# A nanobody against a helix-turn-helix domain from Bacillota

Target, a helix-turn-helix domain protein: MTAKEAAGYIGVSYWLLLELVKKRQIPAIHAGRRVLFRRNSLDQWMSNQEANCTLSEEFERGRIRRVQ

Starting nanobody: QVQLQESGGGLVQAGGSLRLSCAASGSTSNIDEMGWYRQAPGKLRELVAAILSSGSTKYADSVKGRFTISRDNAKNTVYLQMNSLKAEDTAVYYCNAVAEYDDGDEFYWGQGTQVTVSS

Computed backbone of the complex, before any changes:
Amino acid sequence: MTAKEAAGYIGVSYWLLLELVKKRQIPAIHAGRRVLFRRNSLDQWMSNQEANCTLSEEFERGRIRRVQ
Amino acid sequence: QVQLQESGGGLVQAGGSLRLSCAASGSTSNIDEMGWYRQAPGKLRELVAAILSSGSTKYADSVKGRFTISRDNAKNTVYLQMNSLKAEDTAVYYCNAVAEYDDGDEFYWGQGTQVTVSS
Repeated sequence: MTAKEAAGYIGVSYWLLLELVKKRQIPAIHAGRRVLFRRNSLDQWMSNQEANCTLSEEFERGRIRRVQ
Repeated sequence: QVQLQESGGGLVQAGGSLRLSCAASGSTSNIDEMGWYRQAPGKLRELVAAILSSGSTKYADSVKGRFTISRDNAKNTVYLQMNSLKAEDTAVYYCNAVAEYDDGDEFYWGQGTQVTVSS
């Protein structure tokens, strides 16, 4: 899954998705400069954000919402 | 592979202007996002401005109205026009590019260019 696909999947702008990757705040596979996303990891990450939203500093500022 | 080469940094007085350039070479046909980040000593790297191949742009709030990002797609070169510079703009400025492929993305960073704004 590419960054544009991942952004669409989790319902954030491409800009925000890229920023999260560059800050290492979203689950992605990093192999050198190569970056890939897995659907299952994003699903779990979104579930964790919902369960722990009061503990996430970036989530308080973010507009992260899953688009169904 | 993509190589990024920054230029245009230096020392400038407050209120002055600089223009940064970043040229991408190599396998550049898949580059979508190009942009500039900066890092001052003891601080985290932060976005300054970015531009997509579509022409869409984004700026940090701290630079809006003072900095302008532009792009020459034919030369795979991005420019940052920095006007009304302040001491707080002093940092190492890094060029960044994101290339998109069918099966993932590649993230590239330049080595950085120093911008120093004196009072």

The site spanned the target's N-terminus (Met1 to Lys4), a helical face (Tyr14, Trp15, Leu18, Glu19, Val21 and Lys22), and Arg33 with the strand from Arg34 to Leu36. All structures and binding outcomes here were computed by a prediction model, and none was measured.

Numbering runs sequentially along each chain, without an antibody scheme. Every mutation was in the nanobody, and the partners named for its residues belong to the target. Each step modified the working design, the best one so far.

## Step 1: D32K/F107Q

Asp32 in CDR1 formed a salt bridge with target Lys4. Phe107 in CDR3 lay against Leu18, Val21, Lys22 and Val35, its backbone bonded to Arg33. The pair was predicted to be very harmful and was dropped. No reliable complex emerged, perhaps through charge repulsion, the loss of a hydrophobic anchor, or both.

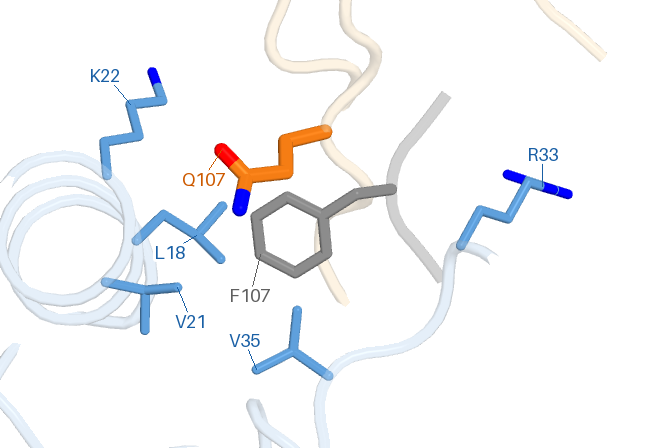
F107Q by target Leu18, Val21, Lys22 and Val35, with the old side chain gray, the new orange and the target blue. Each close-up shows one of several predicted models, with close polar atoms joined by dashes; the discussion ignores those that don't recur across predictions.

## Step 2: F107M/Y108E

Phe107 filled that hydrophobic patch, while Tyr108 rested on target Arg33. The modelled interaction hardly changed, and the starting design stayed. Met107 kept all but the Leu18 contact, and Glu108 added a salt bridge to Arg33. Methionine was apparently greasy enough, although a gain could have masked a loss.

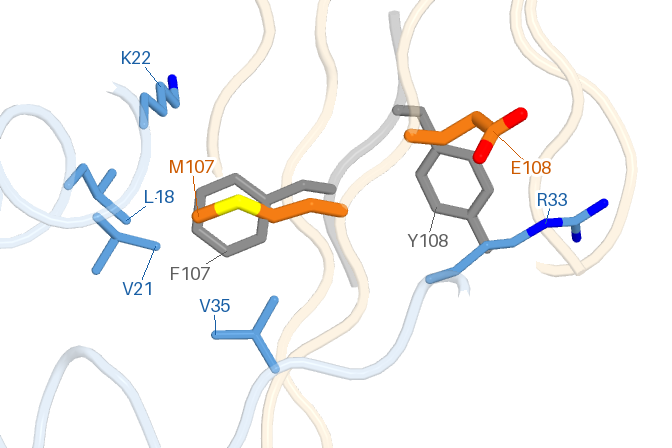
F107M/Y108E with target Leu18, Val21, Lys22, Arg33 and Val35.

## Step 3: E100M/Y101R

In CDR3, Glu100 paired with target Lys4, and Tyr101 grazed Thr2 and Arg34. These changes were predicted to impair binding and were discarded. The placement became uncertain, possibly because the loop turned more positive beside a basic surface.

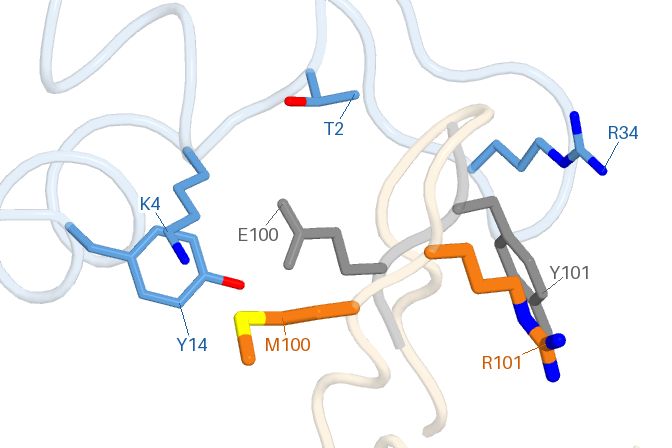
E100M/Y101R near target Thr2, Lys4 and Arg34.

## Step 4: E100A/D102Y

Glu100 held the bridge to Lys4, whereas Asp102 only brushed target Thr2. The mutations were predicted to be harmless but were not adopted. Ala100 had no stable partner, Tyr102 stayed peripheral, and binder Asp105 stopped packing on Thr2. This particular salt bridge seemed dispensable.

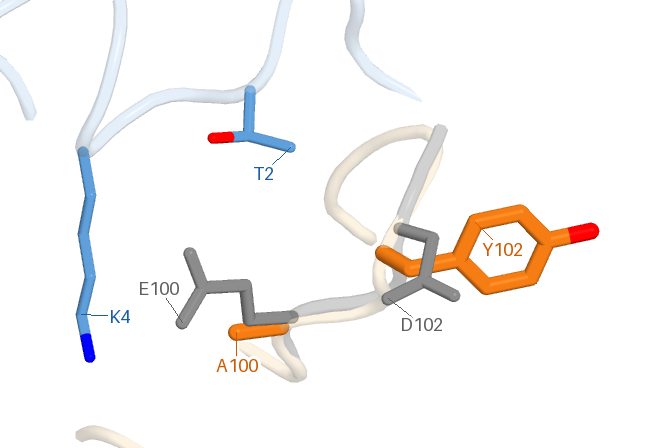
E100A/D102Y near target Thr2 and Lys4.

## Step 5: K58Q/Y101E

Lys58 in CDR2 leaned on target Trp15, and Tyr101 skimmed Thr2 and Arg34. The modelled interaction got much stronger, making this the working design. Gln58 kept Trp15, and Glu101 made a backbone hydrogen bond with Arg34. Elsewhere, binder Asp32 reached Tyr14, Tyr37 bonded to Glu19, and Glu100 moved from Lys4 to Thr2. Both mutations made the nanobody more negative, which probably suited the basic site, but neither was tested alone.

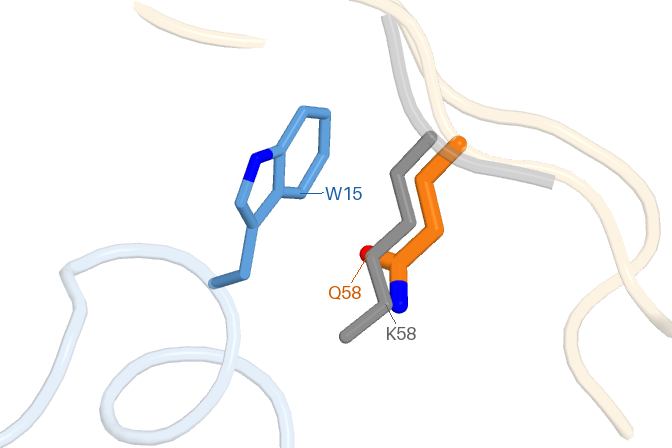
K58Q beside target Trp15.

## Step 6: D103E/D105F

Asp103 now made backbone bonds with target Met1 and Thr2. Asp105 packed against Thr2 and Ala3 and bonded to the backbones of Ala3 and Val35. Binding was predicted to be severely impaired, so neither change was kept. No convincing arrangement remained. Aspartate can cap exposed amides at the start of a helix, a likely role near Ala3 that phenylalanine could not fill.

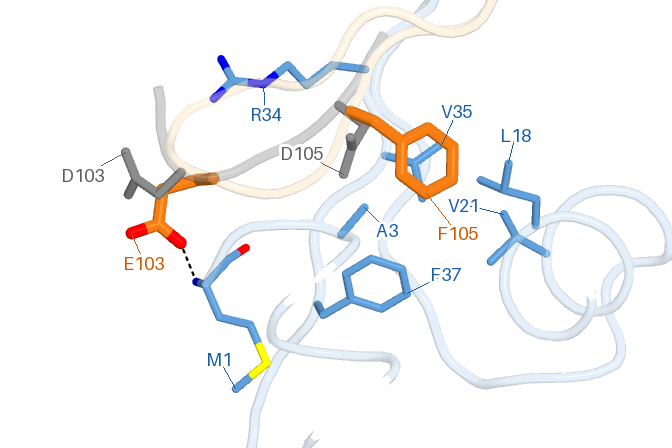
D105F/D103E with target Met1, Ala3, Arg34 and Val35.

## Step 7: D105V/F107Q

Asp105 gripped the target backbone at Ala3 and Val35, and Phe107 covered the patch around Val21. This variant was set aside as very harmful to predicted binding. It had no dependable pose, plausibly because it put a nonpolar group in a polar spot and a polar group in a nonpolar one.

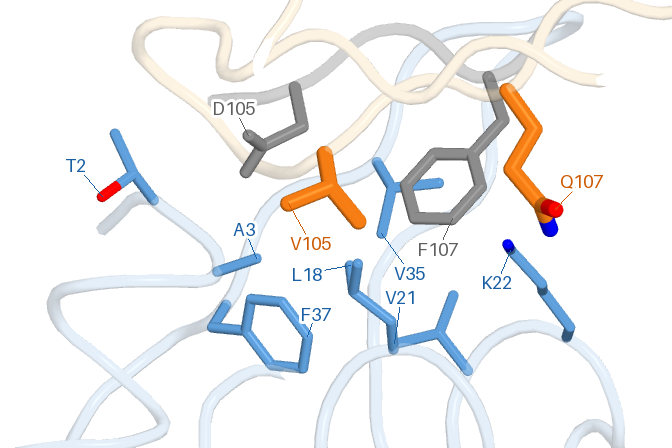
D105V/F107Q laid onto the working design's pose, near target Ala3, Leu18, Val21 and Val35.

## Step 8: N96L/D103E

Asn96 in CDR3 hydrogen-bonded to target Lys22, and Asp103 to Met1 and Thr2. The modelled interaction got weaker, and the working design stood. Leu96 scarcely reached Lys22, and Glu103 held only Met1. Binder Ser56 gained a bond to Trp15, but Val98 and Phe107 left Leu18, and Trp109 left Lys22. Removing a polar partner of Lys22 may have loosened the surrounding packing.

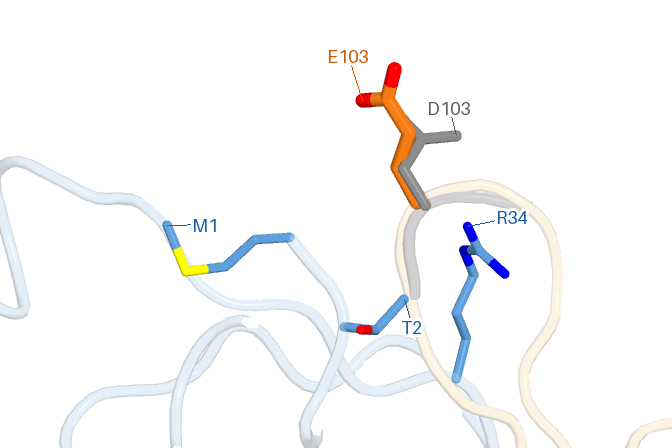
D103E with target Met1, Thr2 and Arg34.

## Step 9: D103N/Y108R

Asp103 bonded to the target's first two residues, and Tyr108 lay along Arg33. Predicted binding stayed about level, and the pair was not retained. Asn103 kept the Met1 bond, and Arg108 packed on Arg33 despite their like charges. Binder Glu101 switched to a salt bridge with Arg34, while Asp102 took over the backbone bond, which may have compensated.

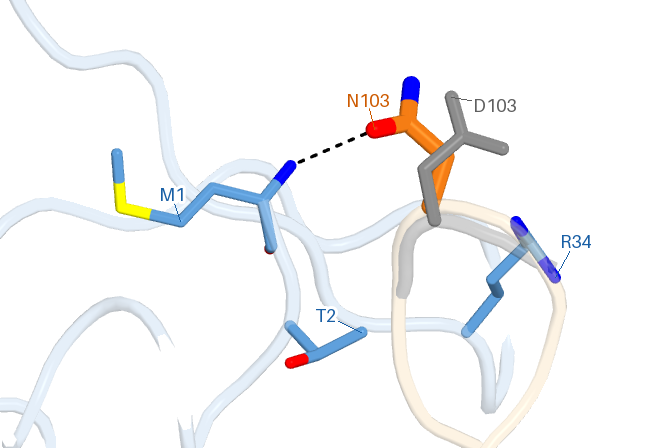
D103N with target Met1, Thr2 and Arg34.

## Step 10: E33Y/D103E

Glu33 in CDR1 touched target Leu18 and formed a salt bridge with Lys22, while Asp103 held Met1 and Thr2. The pair was predicted to improve binding greatly and became the working design. Tyr33 spread over Tyr14, Trp15 and Leu18 and still hydrogen-bonded to Lys22. Glu103 held only Met1, binder Tyr37 packed on Glu19, and Asp32 left Tyr14. Though not isolated, tyrosine was the likelier contributor, offering a ring for the hydrophobic face and a hydroxyl for the lysine.

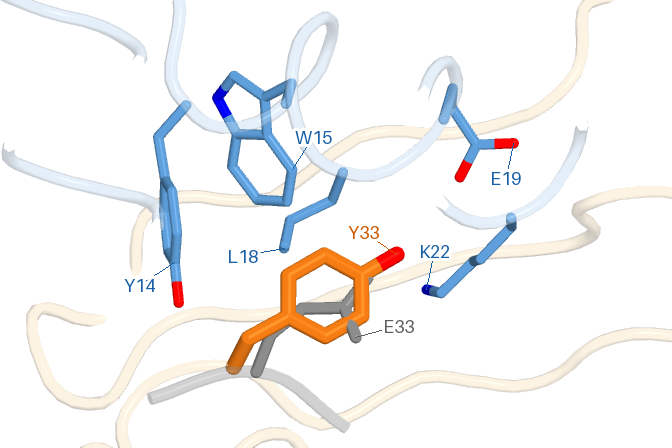
E33Y against target Tyr14, Trp15, Leu18 and Lys22.

## Step 11: E106N/Y108K

Glu106 packed on target Arg33 and Arg34, with a salt bridge to the latter, and Tyr108 adjoined Arg33. The modelled interaction got much weaker, and both changes were dropped. Asn106 made only glancing contact, and Lys108 put positive charge beside Arg33. Binder Glu101 bridged to Arg34, but Glu103 lost Met1. Since arginine at 108 had been tolerated, losing Glu106 was the more probable cause.

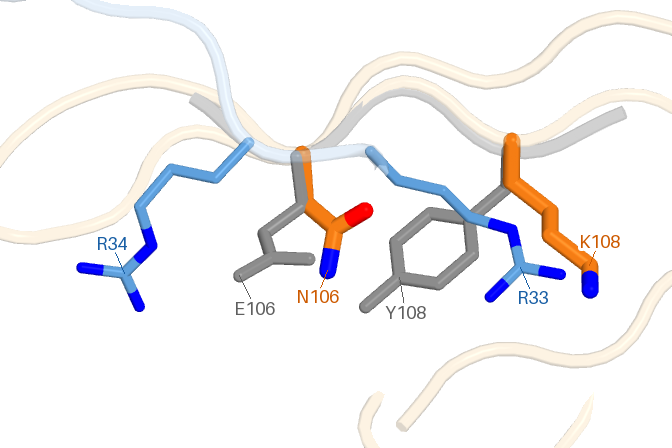
E106N/Y108K beside target Arg33 and Arg34.

## Step 12: D32E/Y33R

Asp32 paired with target Lys4, and Tyr33 covered the helical face. Predicted to be very harmful, this combination went no further. The model found no trustworthy complex. Arginine would have replaced a well-seated ring with a charge near Lys22, though the longer Glu32 may also have mattered.

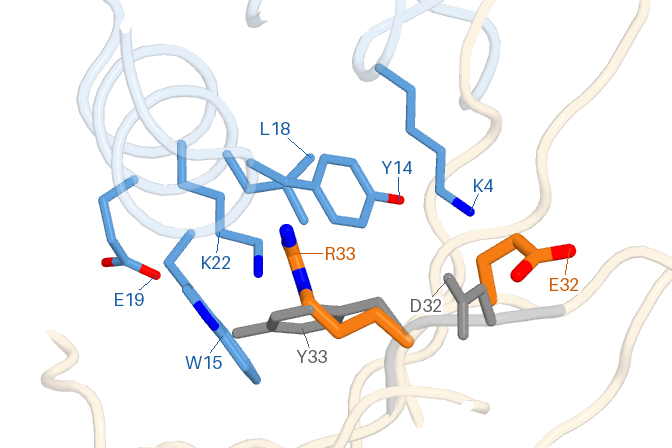
Y33R/D32E laid onto the working design's pose, with target Lys4, Trp15, Leu18 and Lys22.

## Step 13: Y33G/G104E

Tyr33 contacted Tyr14, Trp15, Leu18 and Lys22. Gly104 in CDR3 lightly touched target Met1, Thr2 and Arg34 to Leu36. Predicted binding fell sharply, leaving the working design in place. The pose was unresolved; the pair probably emptied one well-filled space and crowded another.

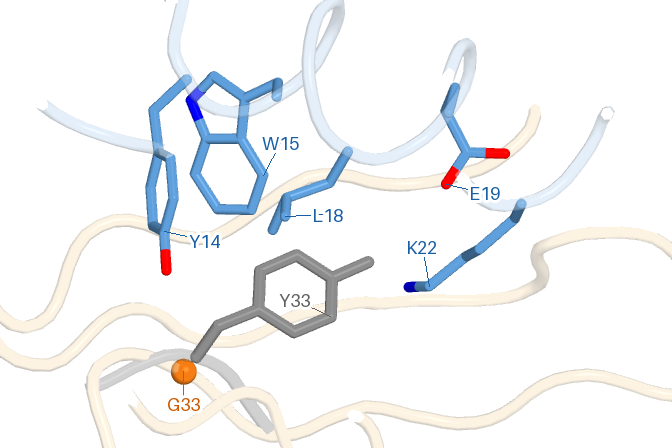
Y33G laid onto the working design's pose, by target Tyr14, Trp15, Leu18 and Lys22.

## Step 14: N96S/E100Q

Asn96 bonded to target Lys22, and Glu100 to Thr2. The changes were predicted to be harmful and were not kept. Ser96 preserved its bond, but Gln100 left Thr2 and only grazed Lys4. Binder Tyr33 lost Tyr14, and Glu106 lost its bridge to Arg34, suggesting that a shift of the loop had spread through the interface.

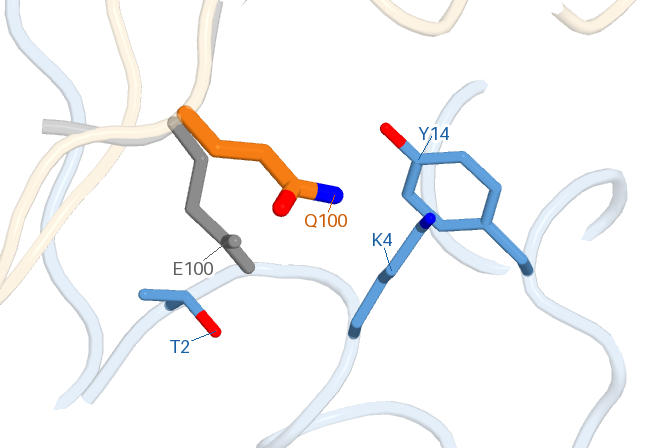
E100Q near target Thr2, Lys4 and Tyr14.

## Step 15: D32S/E100D

Asp32 was bridged to target Lys4, and Glu100 lay against Thr2. The modelled interaction weakened, so the working design remained. Ser32 bonded to Tyr14, and Asp100 took over Lys4. Binder Tyr33 slipped off Tyr14, and Glu106 packed less well on Arg34. The relocated salt bridge apparently did not repay these losses.

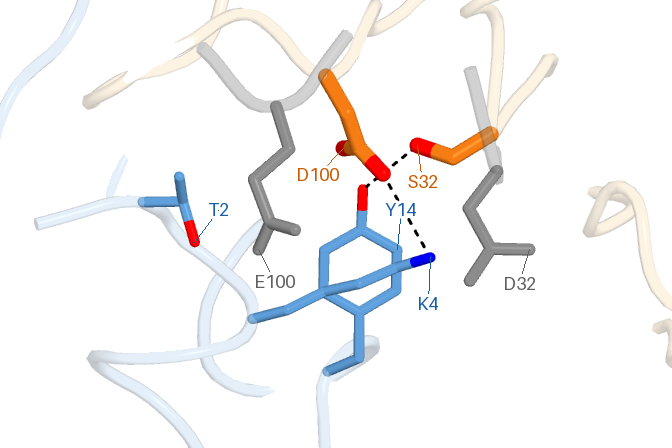
E100D/D32S with target Thr2, Lys4 and Tyr14.

## Step 16: Y33D/G104T

Tyr33 sat on the target's helical face, and Gly104 lay near its strand. This pair was predicted to impair binding heavily and was discarded. Asp33 bridged to Lys22 and touched Trp15 and Leu18, but missed Tyr14. Thr104 bonded to Arg34 and met Leu36, while binder Glu103 lost Met1 and Tyr37 its packing on Glu19. The new contacts seemed poor substitutes for the aromatic ring and the flexible turn.

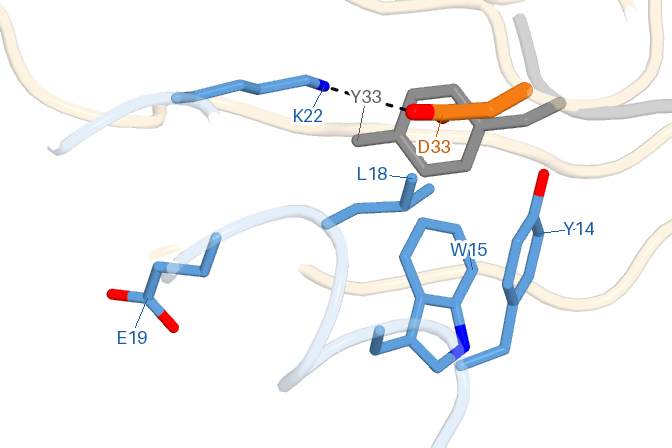
Y33D by target Tyr14, Trp15, Leu18 and Lys22.

## Step 17: E103N/Y108P

Glu103 made a backbone bond with target Met1, and Tyr108 rested on Arg33. The modelled interaction became far weaker, and neither mutation was carried forward. No clear pose was found. Asn103 had been tolerated earlier, so proline may have distorted the backbone beside binder Phe107.

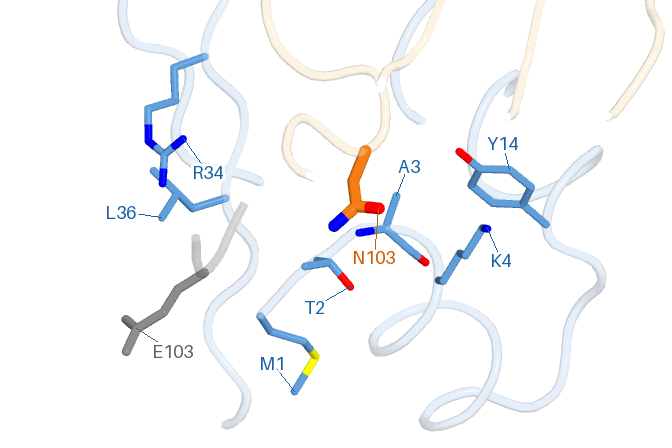
E103N laid onto the working design's pose, near target Met1, Thr2 and Arg34.

## Step 18: N96Y/G104S

Asn96 bonded to target Lys22, while Gly104 skirted the N-terminus and strand. The variant was predicted to be very harmful and was dropped. Tyr96 found no lasting partner, and binder Tyr33 and Tyr37 both lost their bonds to Lys22. New contacts, from Ser104 to Arg34 and Leu36, binder Arg45 to Lys22, and Glu100 to Lys4, did not compensate. The bulky ring probably disrupted the network around Lys22.

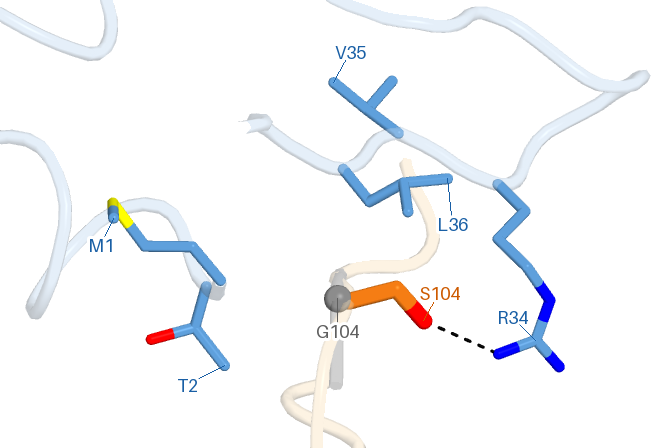
G104S with target Met1, Thr2, Arg34 and Leu36.

## Step 19: A50K/Y108F

Ala50 in CDR2 packed against target Trp15, and Tyr108 against Arg33. A large loss of binding was predicted, and the working design was kept. The complex could not be placed reliably. Position 108 had accepted more drastic changes, so a long, charged lysine crowding Trp15 was the likelier explanation.

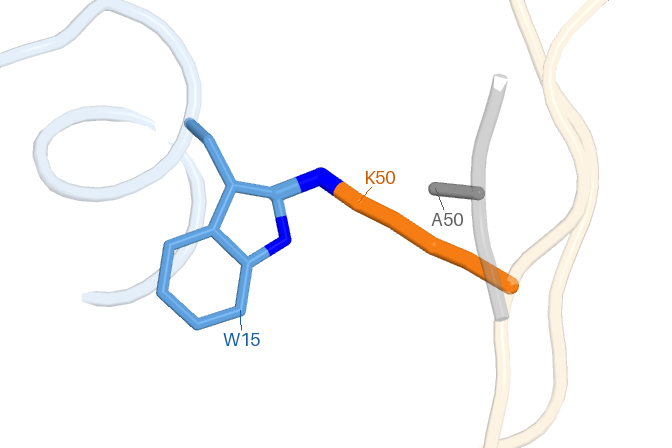
A50K beside target Trp15.

## What the predictions favored

The best design came from step 10 and carried E33Y/K58Q/Y101E/D103E. It had a confidently modelled interface and was predicted to bind far better than the starting nanobody.

Final nanobody: QVQLQESGGGLVQAGGSLRLSCAASGSTSNIDYMGWYRQAPGKLRELVAAILSSGSTQYADSVKGRFTISRDNAKNTVYLQMNSLKAEDTAVYYCNAVAEEDEGDEFYWGQGTQVTVSS

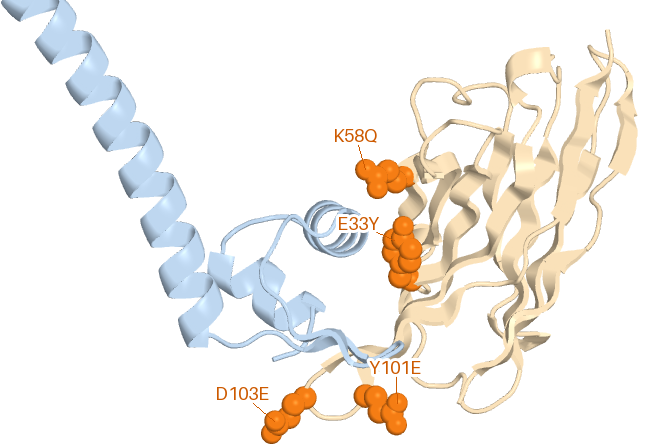
The final complex, with the target pale blue, the nanobody pale orange and the mutated side chains as orange spheres.

Because mutations came in pairs, preferences at single positions remained inferences. On the target's helical face, the predictions favored tyrosine at binder position 33, a small residue at 50 beside Trp15, and phenylalanine or methionine at 107. Binder Leu52, Gln58 and Val98 completed this packing. Target Lys22 was best served by hydrogen bonds from Tyr33, Tyr37 and Asn96.

Along the basic N-terminus and strand, the predictions favored acidic binder residues: Asp32 for Lys4, Glu100 for Thr2, Asp105 for the Ala3 backbone, and Glu101 and Glu106 for Arg34. Positions 103 and 108 were more permissive. The changes to avoid were positive charge at 32, 33 or 50, bulk at 96, any side chain at 104, nonpolar residues at 105, glutamine at 107 and proline at 108.